Side-chain substitutions in a minibinder against Kaistia MutT

The target was a protein from Kaistia annotated as DNA mismatch repair protein MutT, or possibly one domain of it: MSVIRKNKVVLYATWRGKLLVFREPDFPEYGIQVPGGTMEAGETPVEAARREFSEETGLTAPAVMTLLGEREYRYAPPGGPERQHRRWFFHLALEGEFAESWEQMEMHPDSGGPPIRFALSWLDLPLGEALFGELDAMLDSLPALETAS

The starting design was a 92-residue minibinder: GVEDFEWTPEDARIMSRFIRLFRRYAGNGEDAFDIFVANLSPEERAELADLIEILVKRKGDDEPLSEEQKLEIARRIIERAYQARVDRPGFN

The site included a target loop rich in glycine and proline (Gly112 to Pro115), an acidic and aromatic stretch (Glu24 to Tyr30), and a basic group formed by Lys6, Lys8 and Arg83. The binder met the loop with its N-terminal region, the acidic stretch with helices 1 and 4, and the basic group with the end of helix 4. All structures were computed, and each change in binding is a prediction rather than a measurement. Every variant was made from, and compared with, the best design so far, called the template.

1. With the substitution of tryptophan 7 to leucine in place, predicted binding fell sharply. In the binder's N-terminal loop, Trp7 had lain against target Gly113, Pro114 and Pro115, whereas the leucine variant could not be placed reliably on the target. Flat aromatic rings stack well on proline, and a smaller, branched side chain was probably a poor replacement. Trp7 was retained.

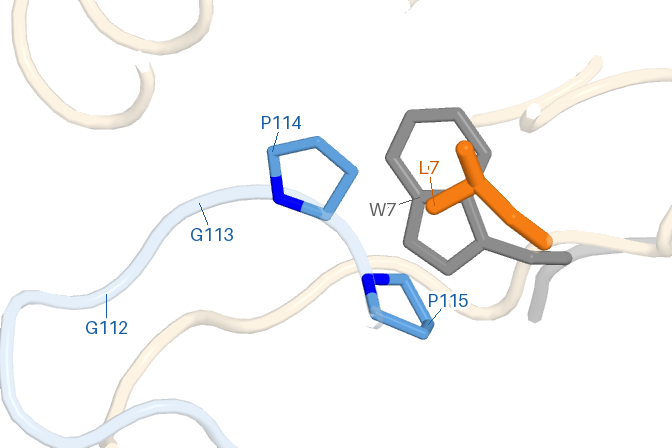
Tryptophan 7 to leucine beside target Gly113, Pro114 and Pro115, with the old side chain gray, the new one orange and target residues blue. The close-ups each come from a single predicted structure, whose polar contacts are dashed; only those that persist from model to model count as bonds in the text.

2. Changing glutamate 3 to serine and arginine 23 to tyrosine made little difference to predicted binding. Binder Glu3 had touched target Gly112, but serine found no lasting partner. In helix 1, position 23 exchanged a salt bridge to target Glu29 for a hydrogen bond to target Tyr30. The effects may have been small or may have cancelled, and neither substitution was kept.

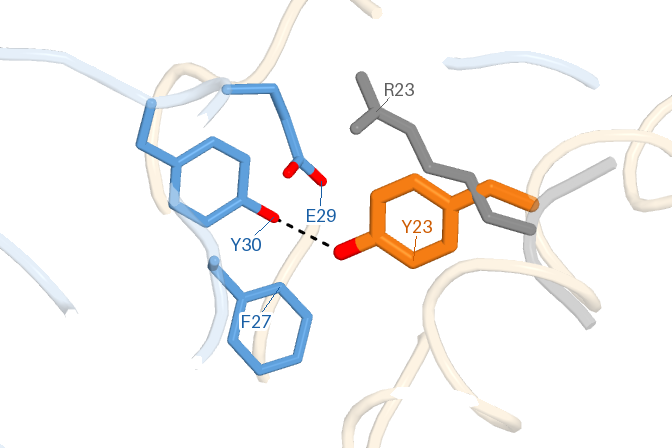
Arginine 23 to tyrosine, with target Phe27, Glu29 and Tyr30.

3. When the binder took on glycine 90 to leucine, its engagement was predicted to be impaired. Gly90, in the C-terminal tail, had only grazed target Tyr73, Arg87, Phe132 and Gly133, and the variant had no dependable placement. The tail may have needed glycine's small size or backbone freedom here, and the template was unchanged.

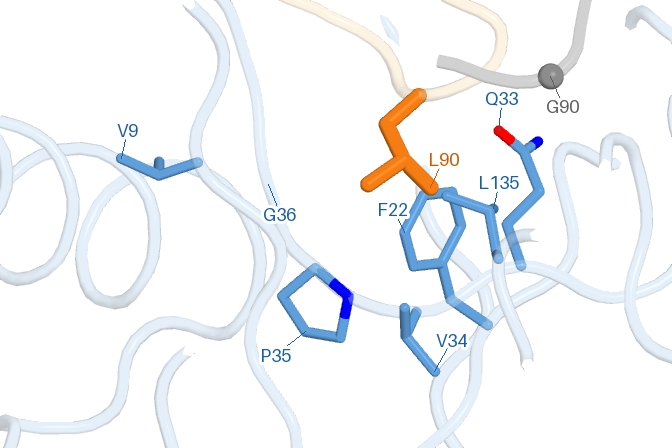
Glycine 90 to leucine, overlaid on the template's pose, with target Phe22, Gln33, Pro35 and Leu135.

4. With proline 89 changed to tyrosine, modelled binding stayed about level. This tail position moved from target Lys8 and Leu135 to target Gln33 and Phe132. Nearby, binder Asp87 and Arg88 gained backbone hydrogen bonds to target His85 and Lys8, respectively, while Arg88 lost its salt bridge to target Glu24. Gains and losses apparently balanced, and the template kept its proline.

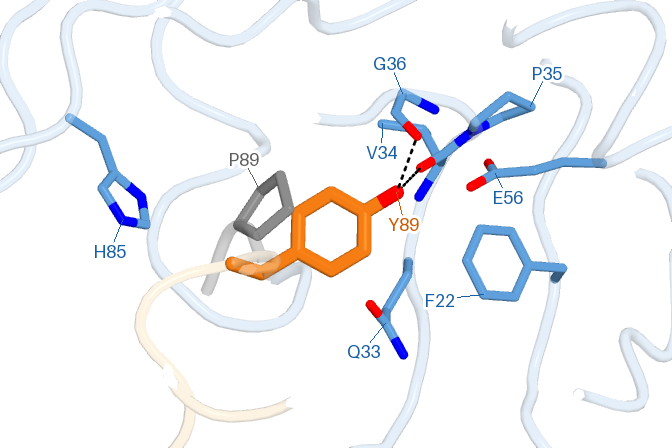
Proline 89 to tyrosine, with target Phe22, Gln33, Glu56 and His85.

5. Changing tryptophan 7 to tyrosine left expected binding much the same. Tyrosine covered target Gly113, Pro114 and Pro115 as tryptophan had. Set beside the leucine result, this suggested that the target loop favored an aromatic face without requiring the larger indole. The substitution was not carried forward.

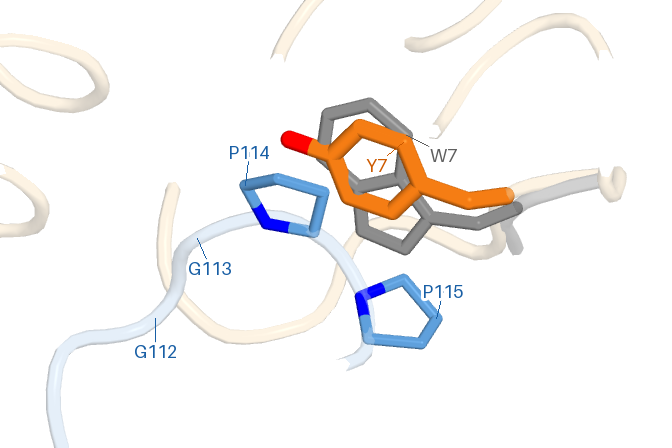
Tryptophan 7 to tyrosine, with target Gly112 through Pro115.

6. When phenylalanine 91 was changed to alanine, predicted engagement was preserved. The binder's tail lost its ring contact with target Tyr30, and alanine merely brushed target Tyr73, Tyr75 and Phe132. Meanwhile, binder Val86 settled against target Arg83, and binder Asp87 against target Lys6. Either the ring contributed little or these contacts compensated. Phe91 stayed in the template.

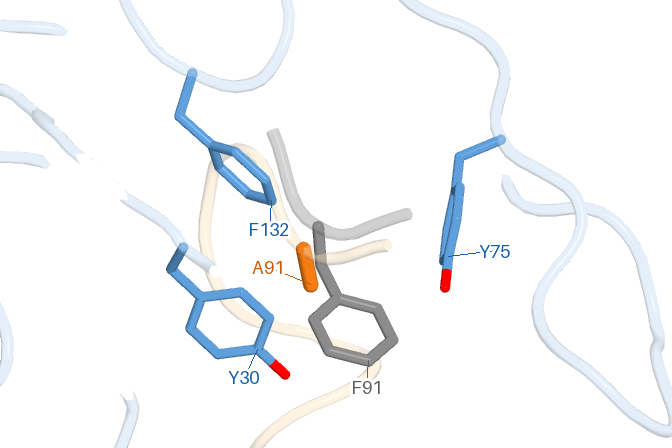
Phenylalanine 91 to alanine, with target Tyr30, Tyr75 and Phe132.

7. With arginine 88 changed to lysine, computed binding held roughly steady. At the end of helix 4, either side chain formed a salt bridge with target Glu24, so lysine's amine appeared to be an adequate stand-in for the guanidinium group. The template was unchanged.

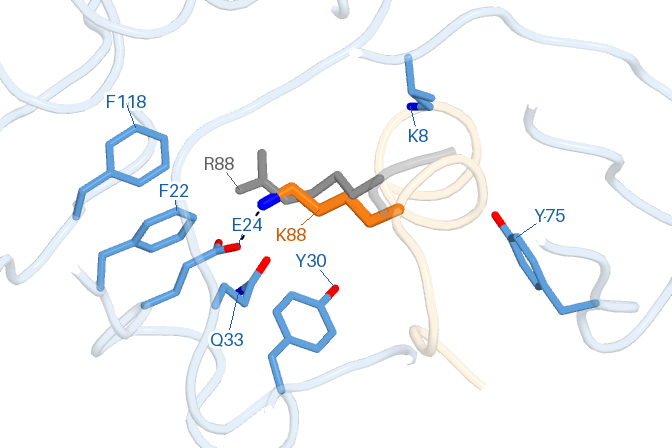
Arginine 88 to lysine, with target Glu24, Tyr30 and Gln33.

8. Changing proline 89 to glycine and asparagine 92 to methionine made predicted binding stronger. Position 89 gave up its packing against target Lys8 and Leu135, while the binder's last residue traded a hydrogen bond to target Tyr73 for packing against target Tyr75. Binder Val86 and Asp87 gained packing against target Arg83 and Lys6, respectively, and binder Phe91 left target Tyr30. A more flexible tail may have helped methionine reach an aromatic surface, but neither substitution was tested alone. This variant became the template.

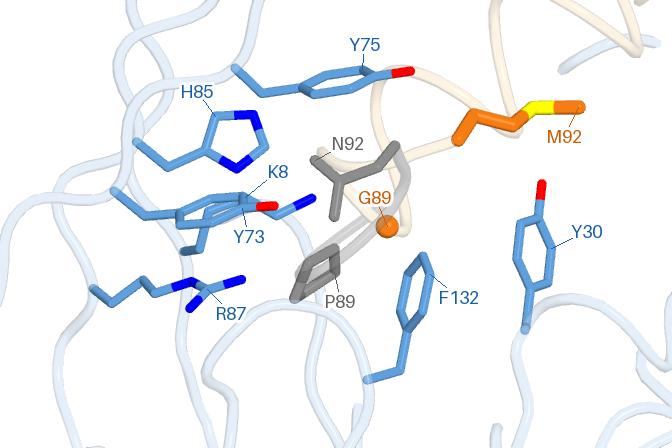
Proline 89 to glycine and asparagine 92 to methionine, with target Lys8, Tyr73, Tyr75 and Phe132.

9. When the binder took on arginine 20 to leucine, its modelled engagement was impaired. From helix 1, Arg20 had stretched along target Phe27, Pro28 and Glu29, but leucine reached only Phe27. The shorter, uncharged side chain probably suited this acidic edge less well, and it was not kept.

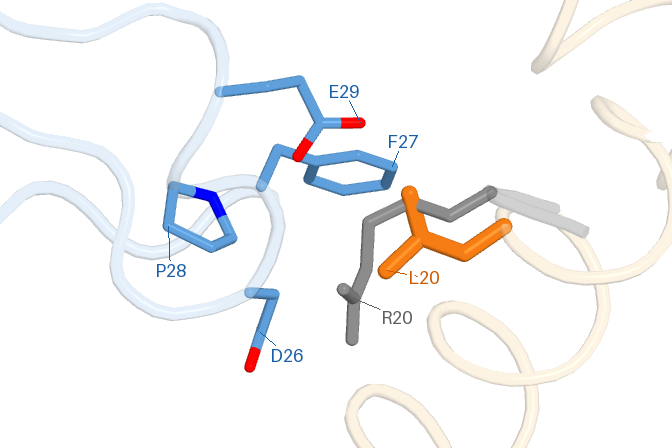
Arginine 20 to leucine, with target Phe27, Pro28 and Glu29.

10. With arginine 20 changed to methionine, predicted binding fell. Methionine reached target Glu29 as well as Phe27, although it missed Pro28, and binder Asp87 lost its packing against target Lys6. Since both neutral replacements fared worse, arginine's positive charge near target Glu29 probably mattered along with its length. Arg20 was retained.

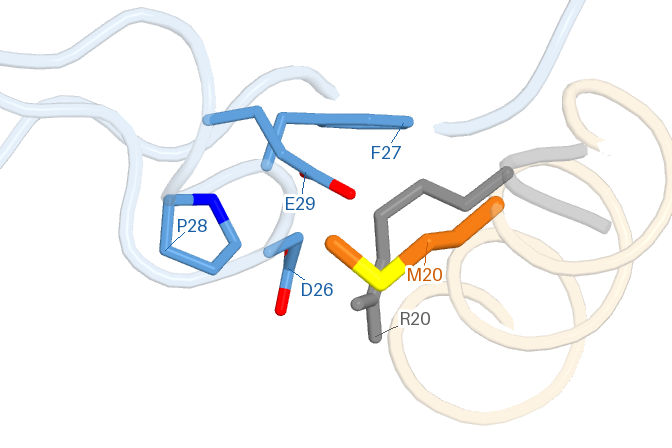
Arginine 20 to methionine, with target Asp26 through Glu29.

11. Changing arginine 23 to methionine made computed binding stronger. In this template, Arg23 of helix 1 no longer held its original salt bridge or any stable target contact. Methionine made only glancing contact with target Phe27 and Tyr30. A nonpolar side chain may have suited those rings better than an unpaired charge, though such light contacts did not fully explain the gain. The variant became the template.

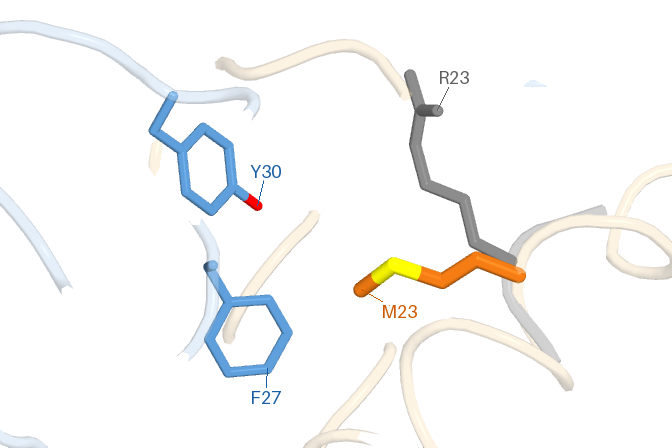
Arginine 23 to methionine, with target Phe27 and Tyr30.

12. When aspartate 87 was changed to tryptophan, engagement was predicted to be severely impaired. Asp87, in helix 4, had formed salt bridges with target Lys6 and Arg83. Tryptophan kept the backbone hydrogen bond to target Lys8 and lay against target Ile4, Lys6 and Arg83, but added bulk apparently could not replace charge pairing. Asp87 was retained.

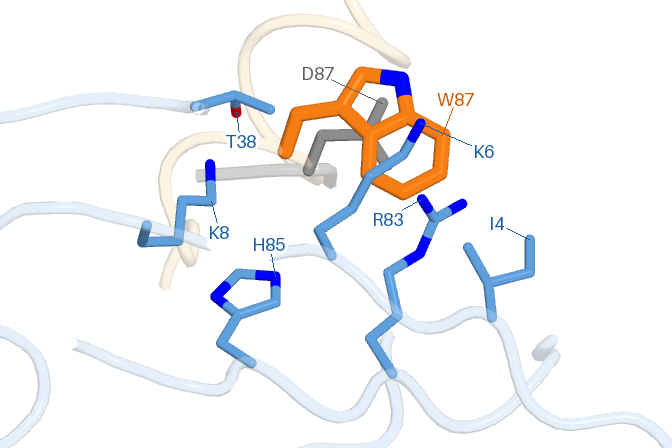
Aspartate 87 to tryptophan, with target Ile4, Lys6, Lys8 and Arg83.

13. With tryptophan 7 changed to tyrosine in the current template, expected binding stayed about level. The ring again rested on target Gly113, Pro114 and Pro115, while binder Phe91 picked up a contact with target Pro78. This supported the inference that either aromatic residue could serve at position 7. The template kept tryptophan.

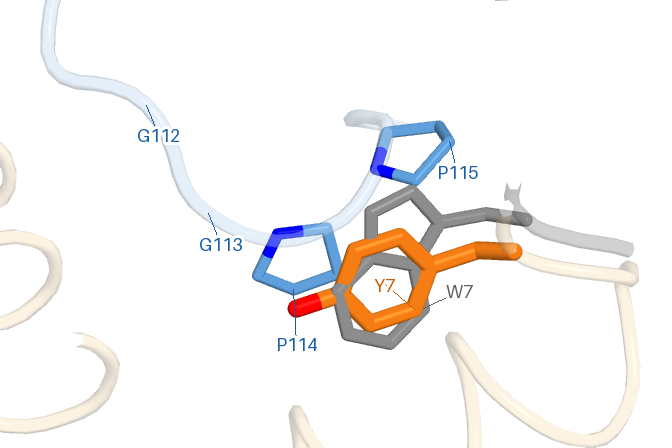
Tryptophan 7 to tyrosine, with target Gly113, Pro114 and Pro115.

14. Changing arginine 85 to aspartate made predicted binding much weaker. From helix 4, Arg85 had paired with target Glu24 and lain against target Phe27 and Tyr30. Aspartate made only a backbone hydrogen bond to Tyr30, and the binder sat differently on the target. Charge reversal near Glu24 and loss of the long side chain probably both contributed. Arg85 was retained.

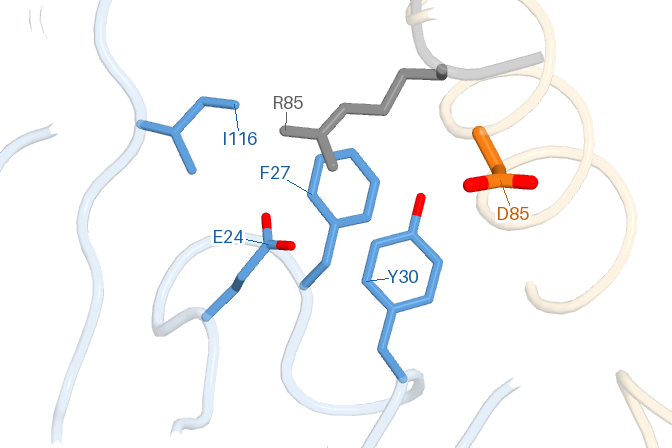
Arginine 85 to aspartate, with target Glu24, Phe27 and Tyr30.

15. When the binder took on alanine 81 to glycine, its modelled engagement was enhanced. This helix 4 position scarcely met the target, with alanine skimming target Ser111 and glycine skimming target Gly113 and Pro114. Elsewhere, binder Pro9, Arg13 and Ile77 gained contacts with target Met105, Asp26 and Pro114, respectively, while binder Trp7 and Arg20 lost some packing. Glycine usually destabilizes a helix, but removing the methyl group may have let the binder settle more closely around the target loop. The substitution was kept.

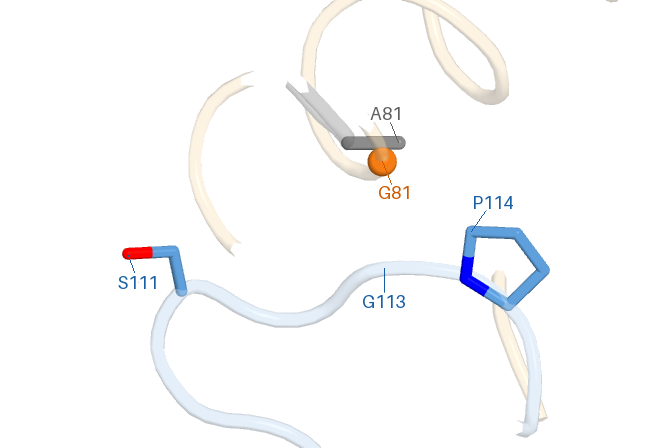
Alanine 81 to glycine, with target Ser111, Gly113 and Pro114.

The best design combined arginine 23 to methionine, alanine 81 to glycine, proline 89 to glycine and asparagine 92 to methionine. It had a confidently modelled interface and was predicted to bind far better than the starting design.

Its sequence was: GVEDFEWTPEDARIMSRFIRLFMRYAGNGEDAFDIFVANLSPEERAELADLIEILVKRKGDDEPLSEEQKLEIARRIIERGYQARVDRGGFM

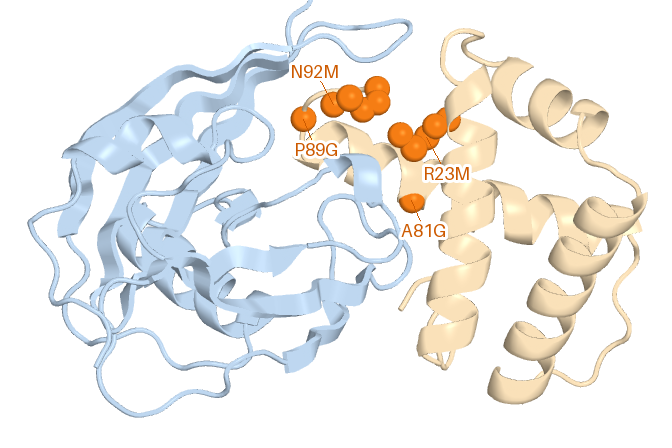
The final complex, with the target pale blue, the binder pale orange and the side chains that differ from the start as orange spheres.

Against this target, the predictions favored complementary charges at the end of helix 4: an acidic residue at binder position 87 for target Lys6 and Arg83, and arginine at 85 for target Glu24 and the neighboring aromatic rings. Binder position 88 accepted arginine or lysine. They also favored tryptophan or tyrosine at binder position 7 against the target's proline-rich loop, and arginine at 20 beside target Phe27 and Glu29.

Around these anchors, the predictions preferred methionine at binder position 23, glycine at 81 and 90, and glycine at 89 together with methionine at 92. The ring at 91 appeared dispensable in the starting design. The choices they disfavored were leucine at 7 or 90, nonpolar replacements at 20 or 87, and a negative charge at 85.